Designing a minibinder against a YorD domain protein

The target is a bacteriophage SP-beta YorD domain-containing protein from Paenibacillus elgii: MNIKKAILHMYPEAKPDQDFIVFDDGEGPYIAKWDVRDAQHQIVPKPSKEQLEMAYQTAVNAEKSNSPAGSPDDPLSGVKQQNAMLLMTLALKEVELKDLKKQNAGILLTLAKNNIR

The starting design is a 64-residue minibinder: SPPRSYRLVRIPASLAYRLMEIPPIDEMRTPDGDSIYAFAYDGGIYVIRYDKDGAISAYRLEEA

Structure prediction before any mutation:
């Protein structure tokens, strides 16, 4: 389930990463910050998991009515989680390479290493 | 010099919120639509990932 899509279906004017934050601490995504407000600037109730799932299914179904025939099930959802960790590893290597190409980046890695001892 | 090895260690959401207030030192996009940002903060290097669904995960870079 895409929690951000579900929230924006319920509250189209809510601003992601400002009015709410979806965070994944390793146990799956959850709403870590909730500050979505109505027209009277009052905080609306934080949606339950069930409300989010219903909103998500409604949003997905609306998109299907406007798209070509549906695609097959996503057999790669578990692989996507493993790929996220691989992407973090690749991002580390990319940062390291850019840091080495930029003289300051090599200095930052040396400082981080020294702070560990 | 020998190759360095690094690992990502998850950090709490509260620290991630602090990193989101400062400019990143680097960024990349993946073909799958993820955005990855690196930060220098408090003598360490940190990474924030926005996945294609908008969920945030955050890590400290540590030497393995």
């Amino acid at each position: 389930m895409n929690i951000k899509k579900a929230i924006l279906h319920m509250y189209p004017e809510a601003k992601p990463d400002q009015d709410f934050i979806v965070f994944d601490d390793g146990e799956g995504p959850y709403i870590a910050k909730w500050d979505v407000r109505d027209a009277q600037h009052q905080i609306v109730p934080k949606p339950s998991k069930e409300q989010l799932e219903m909103a998500y299914q409604t949003a997905v179904n609306a998109e299907k009515s406007n798209s070509p025939a549906g695609s097959p099930d996503d057999p790669l959802s578990g692989v996507k989680q493993q790929n996220a960790m691989l992407l973090m590893t690749l991002a580390l290597k990319e940062v390291e390479l850019k840091d080495l190409k930029k003289q300051n980046a090599g200095i930052l890695l040396t400082l981080a290493k020294n702070n560990i001892r | 010099s020998p190759p360095r090895s690094y690992r990502l260690v998850r950090i709490p959401a509260s620290l991630a919120y602090r990193l989101m207030e400062i400019p990143p030192i680097d960024e990349m996009r993946t073909p799958d639509g993820d955005s990855i940002y690196a930060f220098a903060y408090d003598g360490g290097i940190y990474v924030i990932r926005y996945d294609k669904d908008g969920a945030i995960s955050a890590y400290r870079l540590e030497e393995a």

At the site, binder I56 forms backbone hydrogen bonds with V22 and D24 of a target strand, while binder A13, A16, I56 and A58 surround target F23. The binder's sheet also meets a target helix at M88. All structures and binding changes here are computed, and none is confirmed by measurement. Each trial mutates the reference, meaning the best design so far.

Trial 1. Binder Y17, in the first helix, lies against target I21 and A32 and hydrogen-bonds to the A32 backbone. Binder R49, in strand 4, has no steady partner, and loop residue D53 hydrogen-bonds to target N2. Does Y17->R/R49->E/D53->N make the association less stable?

Result: Yes, it is predicted to be less stable. No reliable pose emerges, and the loss cannot be assigned to any one mutation.

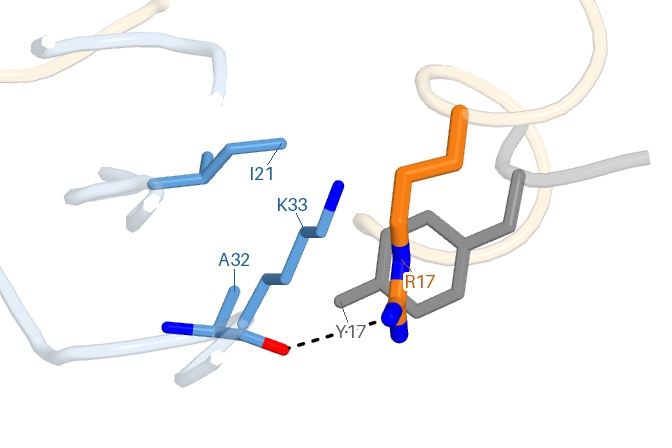
Y17->R beside target I21, A32 and K33, with the old side chain gray, the new one orange and target residues blue. In every panel, a dashed line is a polar contact in that particular model; only those that persist from model to model count as bonds in the text.

Trial 2. In the binder's sheet, A38 and E63 make no lasting contact, and A55 grazes target V22 and P29. Would the A38->Y/A55->L/E63->R variant outcompete the reference?

Result: No, it is predicted to lose by a wide margin. Added bulk may be responsible, but the pose is too uncertain to tell.

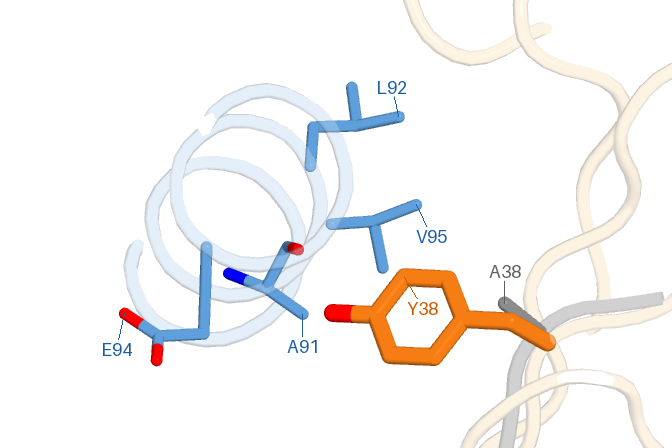
A38->Y, laid onto the earlier pose, near target A91, L92, E94 and V95.

Trial 3. Binder Y17 offers both packing on target I21 and A32 and a hydrogen bond. After Y17->M, does the binder bind more or less avidly?

Result: More avidly, by prediction, and this becomes the reference. M17 gives up the hydrogen bond but rests against target I21, A32 and K33, while a shift in pose brings binder Y50 onto target D17. A flexible, nonpolar chain probably fits this patch better than a rigid ring.

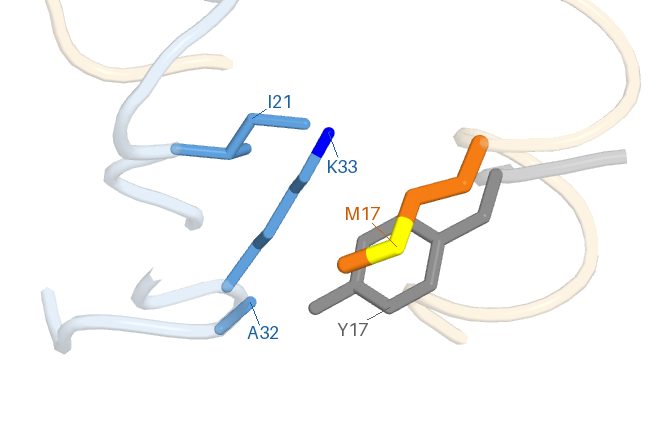
Y17->M with target I21, A32 and K33.

Trial 4. Binder I36, in strand 3, now contacts target L87. If we swap in I36->L, does the binder hold on any differently?

Result: Not really; the modelled hold is about the same, and I36 stays. Leucine meets target M88 instead, apparently trading one hydrophobic contact for another.

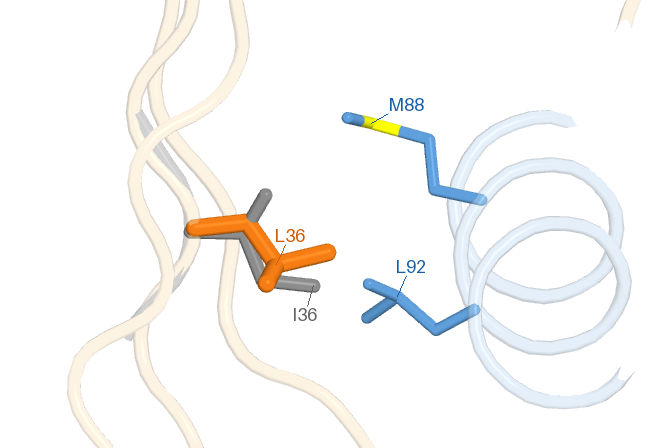
I36->L near target M88 and L92, with the old binder laid onto the new pose.

Trial 5. Binder V47, in strand 4, has no consistent target contact. Would V47->I be a gain or a loss for binding?

Result: Neither, as computed, so V47 stays. The pose shifts and the larger side chain reaches target L92, but that contact brings no evident benefit.

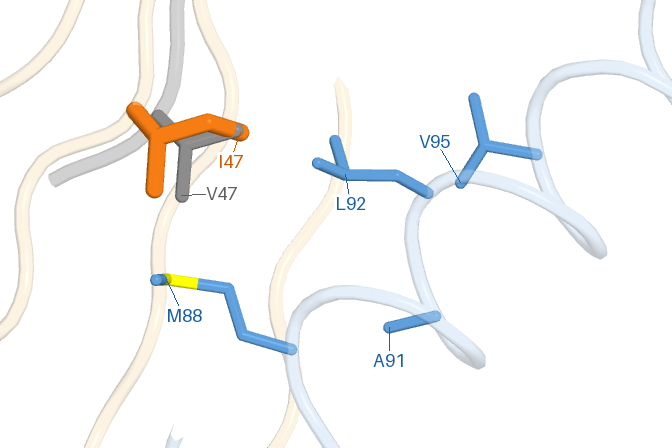
V47->I with target M88, A91, L92 and V95.

Trial 6. Binder D26, in strand 2, leans on target K98 and sits near the like-charged target E94. Does D26->S make the association less stable?

Result: Yes, predicted stability falls. In a shifted pose, S26 only brushes target A84, although binder D53 gains a backbone hydrogen bond to target N2. Losing the lysine contact may cost more than relieving the repulsion saves.

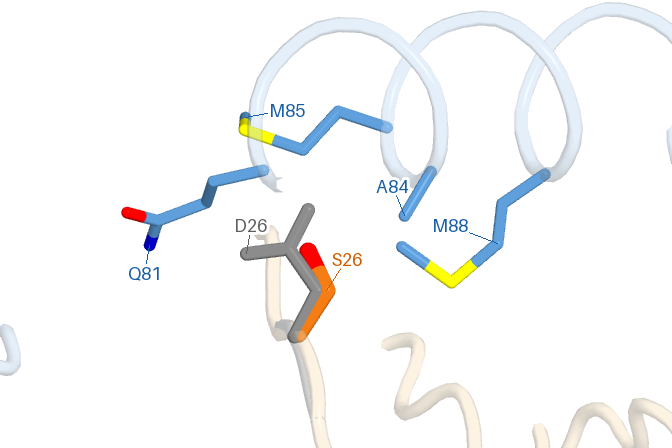
D26->S near target Q81, A84, M85 and M88, with the old binder laid onto the new pose.

Trial 7. Binder L8, in strand 1, sits against target M88. Would the L8->K variant outcompete the reference?

Result: No, it is expected to lose heavily. K8 still touches target M88, but the pose moves. Binder R10 switches its hydrogen bond from the backbone of target D24 to D25, and binder D32 and D53 add contacts with target K80 and N2. The likely cost is placing a charge against a hydrophobic surface.

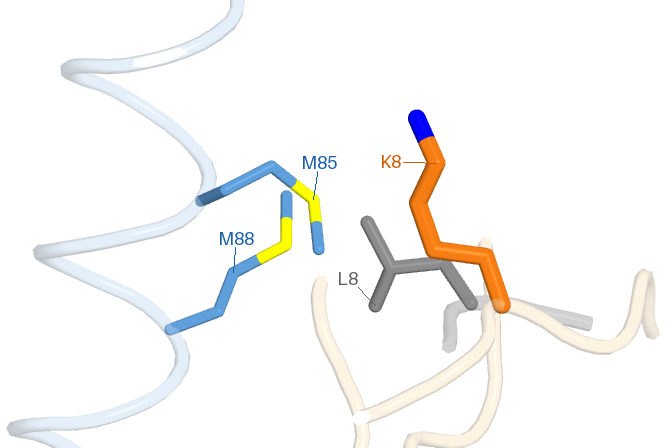
L8->K near target M85 and M88, with the old binder laid onto the new pose.

Trial 8. In the binder's last two strands, I45 and L61 skim target V95 and L92 respectively, and Y50 rests on target D17. After I45->L/Y50->R/L61->V, is binding more or less avid?

Result: More avid, the prediction suggests, and all three mutations carry forward. R50 forms a salt bridge with target D17. As the pose adjusts, binder L45, V61 and Y6 meet target E94, A91 and V95 respectively. Charge pairing is a plausible contributor, though no mutation is tested alone.

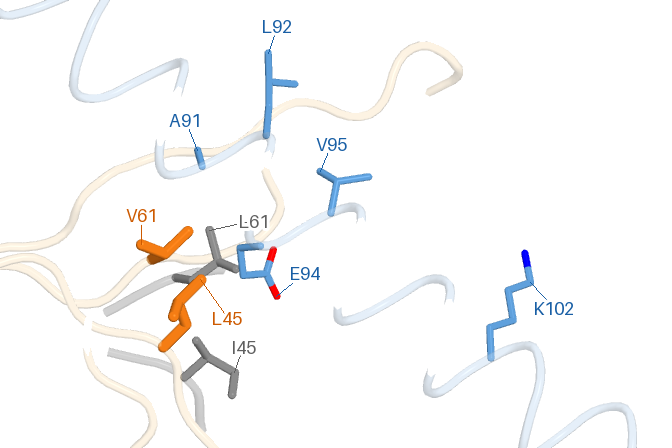
I45->L/L61->V with target A91, L92, E94, V95 and K102.

Trial 9. Binder D32, in a loop, makes only glancing contact with target V79. If we swap in D32->A, does the binder hold on any differently?

Result: Not really; predicted binding is much as before, and the reference stands. The alanine has no steady partner. The shifted pose loses the contacts of binder Y6 and L45 with target V95 and E94, suggesting that these are dispensable.

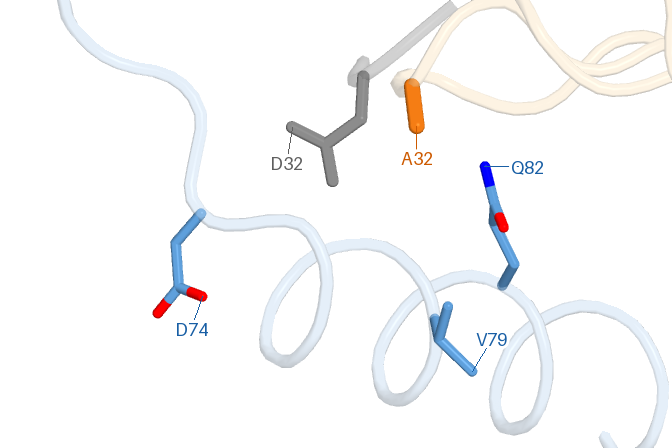
D32->A with target D74, V79 and Q82.

Trial 10. Binder R4, also in a loop, forms a salt bridge with target D99. Would R4->K be a gain or a loss?

Result: Neither one is predicted, and R4 stays. K4 finds no lasting partner, and the same Y6 and L45 contacts vanish as the binder shifts. A salt bridge on a mobile loop may be worth little because water competes for both charges.

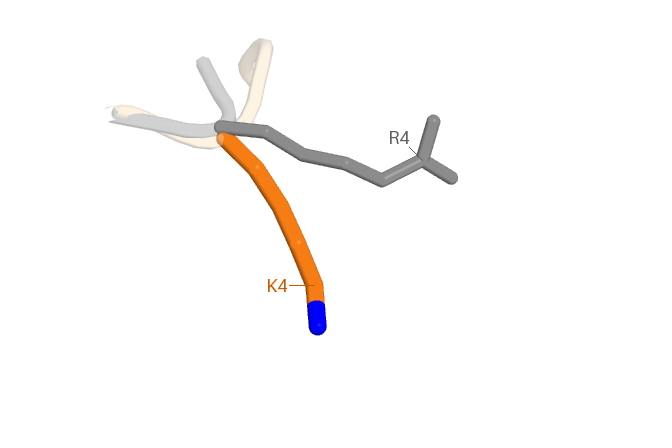
R4->K, with the old binder laid onto the new pose and no target residue close enough to draw.

Trial 11. In the binder's sheet, M28 brushes target L86, D34 hydrogen-bonds to target N83, and A55 just reaches target V22 and P29. Does M28->E/D34->R/A55->L make the association less stable?

Result: Yes, far less stable in the prediction. The pose shifts, neither E28 nor R34 engages steadily, and L55 presses against target V22, F23, D24 and P29. Both variants containing L55 fare badly, so leucine may crowd the strand pairing, but the accompanying mutations could also be responsible.

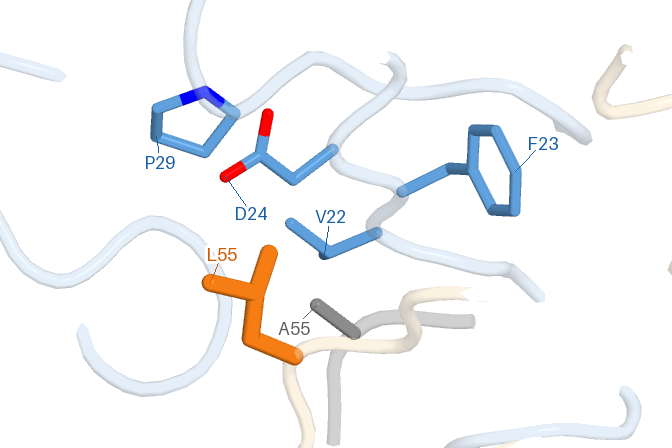
A55->L with target V22, F23, D24 and P29.

Trial 12. Binder R10, in strand 1, hydrogen-bonds to the backbone of target D24 and lies along target D25 and G26. Binder L45 touches target E94, and binder R50 pairs with target D17. Would R10->M/L45->I/R50->L outcompete the reference?

Result: No, it is predicted to fall far behind. In a different pose, M10 still touches target D25 and G26, I45 grazes target L100, Q103 and I107, and L50 has no steady partner. Losing both the hydrogen bond and the salt bridge is a likely cause.

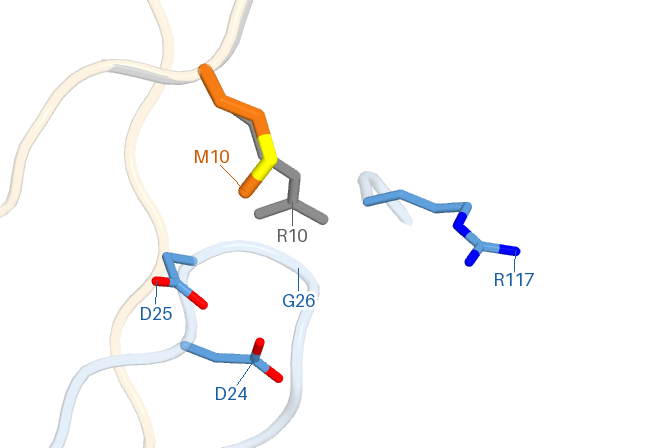
R10->M near target D24, D25, G26 and R117, with the old binder laid onto the new pose.

Trial 13. Binder R10 holds the target D24 backbone, binder M17 contacts target I21 and K33, and binder I36 contacts target L87 and L90. After R10->P/M17->I/I36->L, is binding more or less avid?

Result: Less avid, as modelled. P10 disengages, I17 keeps only target I21, and L36 moves to target M88. The shifted binder gains V47 contacts with target M88 and L92 but loses those with target V95 and E94. The missing arginine may matter most, though this trial cannot isolate it.

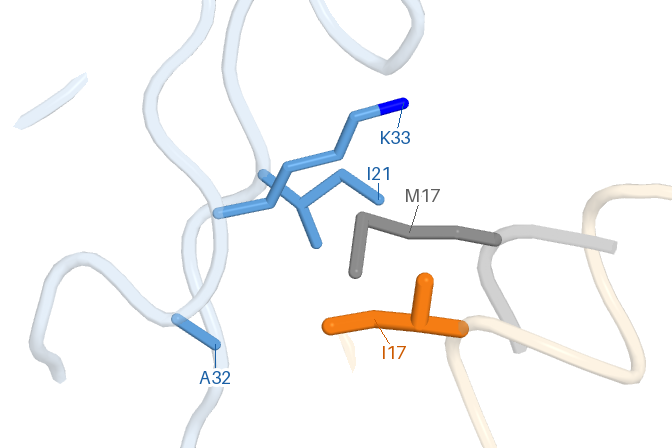
M17->I with target I21, A32 and K33.

Trial 14. Binder R10 spans target D24 to G26. If we swap in R10->K, keeping the positive charge, does the binder hold on any differently?

Result: Yes, its predicted hold weakens. K10 contacts target D25 and hydrogen-bonds to that backbone instead of D24. Charge alone seems insufficient; arginine's reach and flat, hydrogen-bonding tip probably suit this spot.

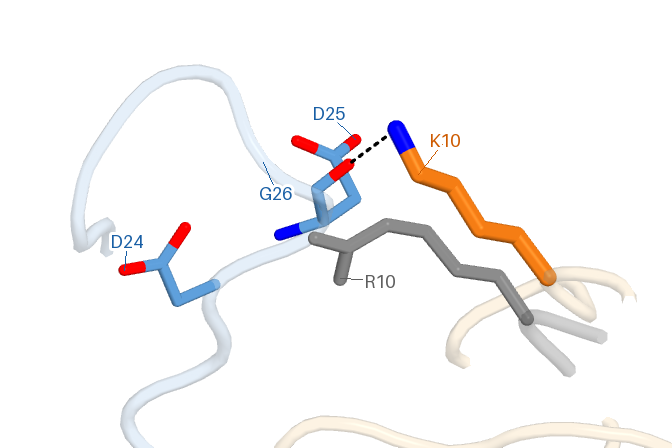
R10->K with target D24, D25 and G26.

Trial 15. Would R10->P alone, replacing the binder arginine that bonds to target D24, be a gain or a loss?

Result: A large predicted loss. P10 scarcely reaches target D25. The pose shifts, adding a contact between binder I36 and target M88 and dropping those with target V95 and E94. Proline cannot donate the hydrogen bond and may also distort the strand. The contacts do not explain why the loss in trial 13 is milder.

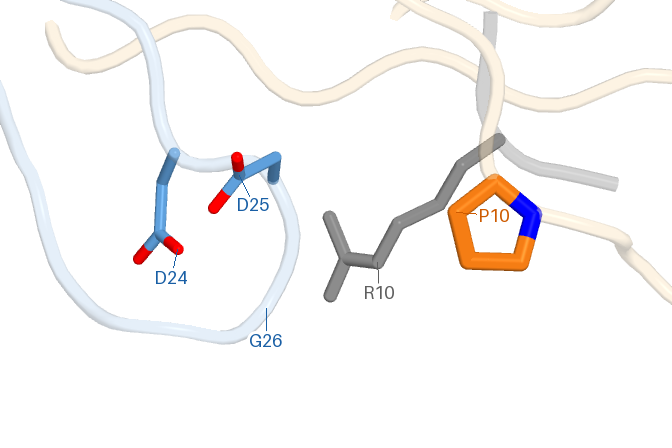
R10->P with target D24, D25 and G26.

Trial 16. Binder A55, next to the strand-pairing I56, lightly touches target V22 and P29. Does A55->V make the association less stable?

Result: No, it is predicted to become more stable, and V55 is kept. Valine nestles against target V22 and P29, while binder I25 gains target K98 and binder L45 leaves target E94. A small, branched side chain that favors strands probably fills this space without crowding it.

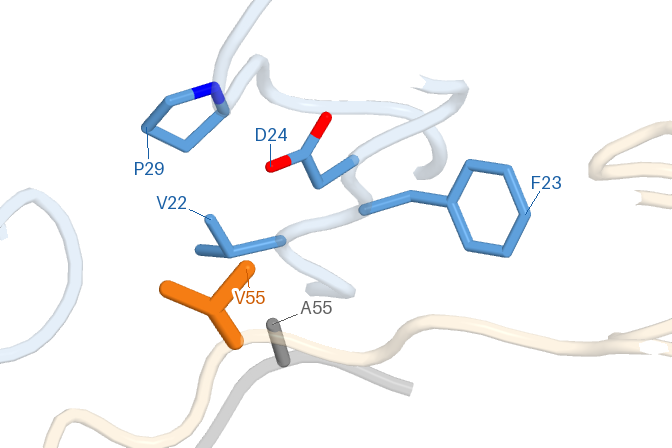
A55->V with target V22, F23, D24 and P29.

The best design overall carries Y17->M/I45->L/Y50->R/A55->V/L61->V. It has a confidently modelled interface and is predicted to bind far better than the start: SPPRSYRLVRIPASLAMRLMEIPPIDEMRTPDGDSIYAFAYDGGLYVIRRDKDGVISAYRVEEA

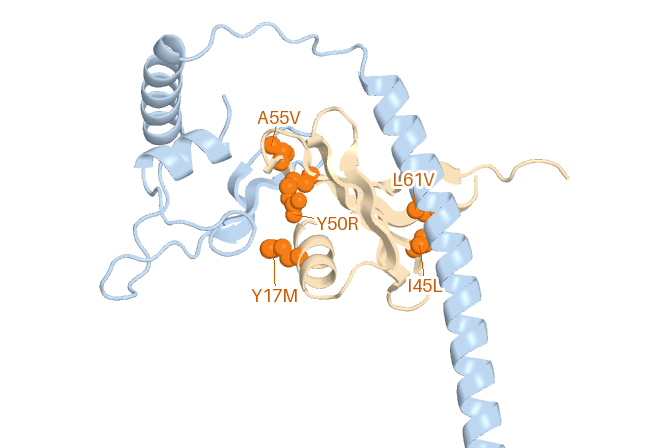
The whole final complex, with the target pale blue, the binder pale orange and side chains that differ from the start as orange spheres.

The predictions favor a binder that pairs with the target strand through I56 and surrounds target F23 with nonpolar side chains. Nearby, they favor arginine at binder position 10 for the target D24 backbone, methionine at 17 for target I21 and K33, and valine at 55 for target V22 and P29. Binder R50, opposite target D17, is supported as part of a set with L45 and V61.

Along the target's helical surface from L87 to V95, the favored design presents a hydrophobic face made of binder Y6, L8, M28, I36, L45 and V61, though conservative swaps at 36 and 47 add nothing evident. In the binder, the predictions argue against lysine at 8, serine at 26, lysine or proline at 10 and, less certainly, leucine at 55.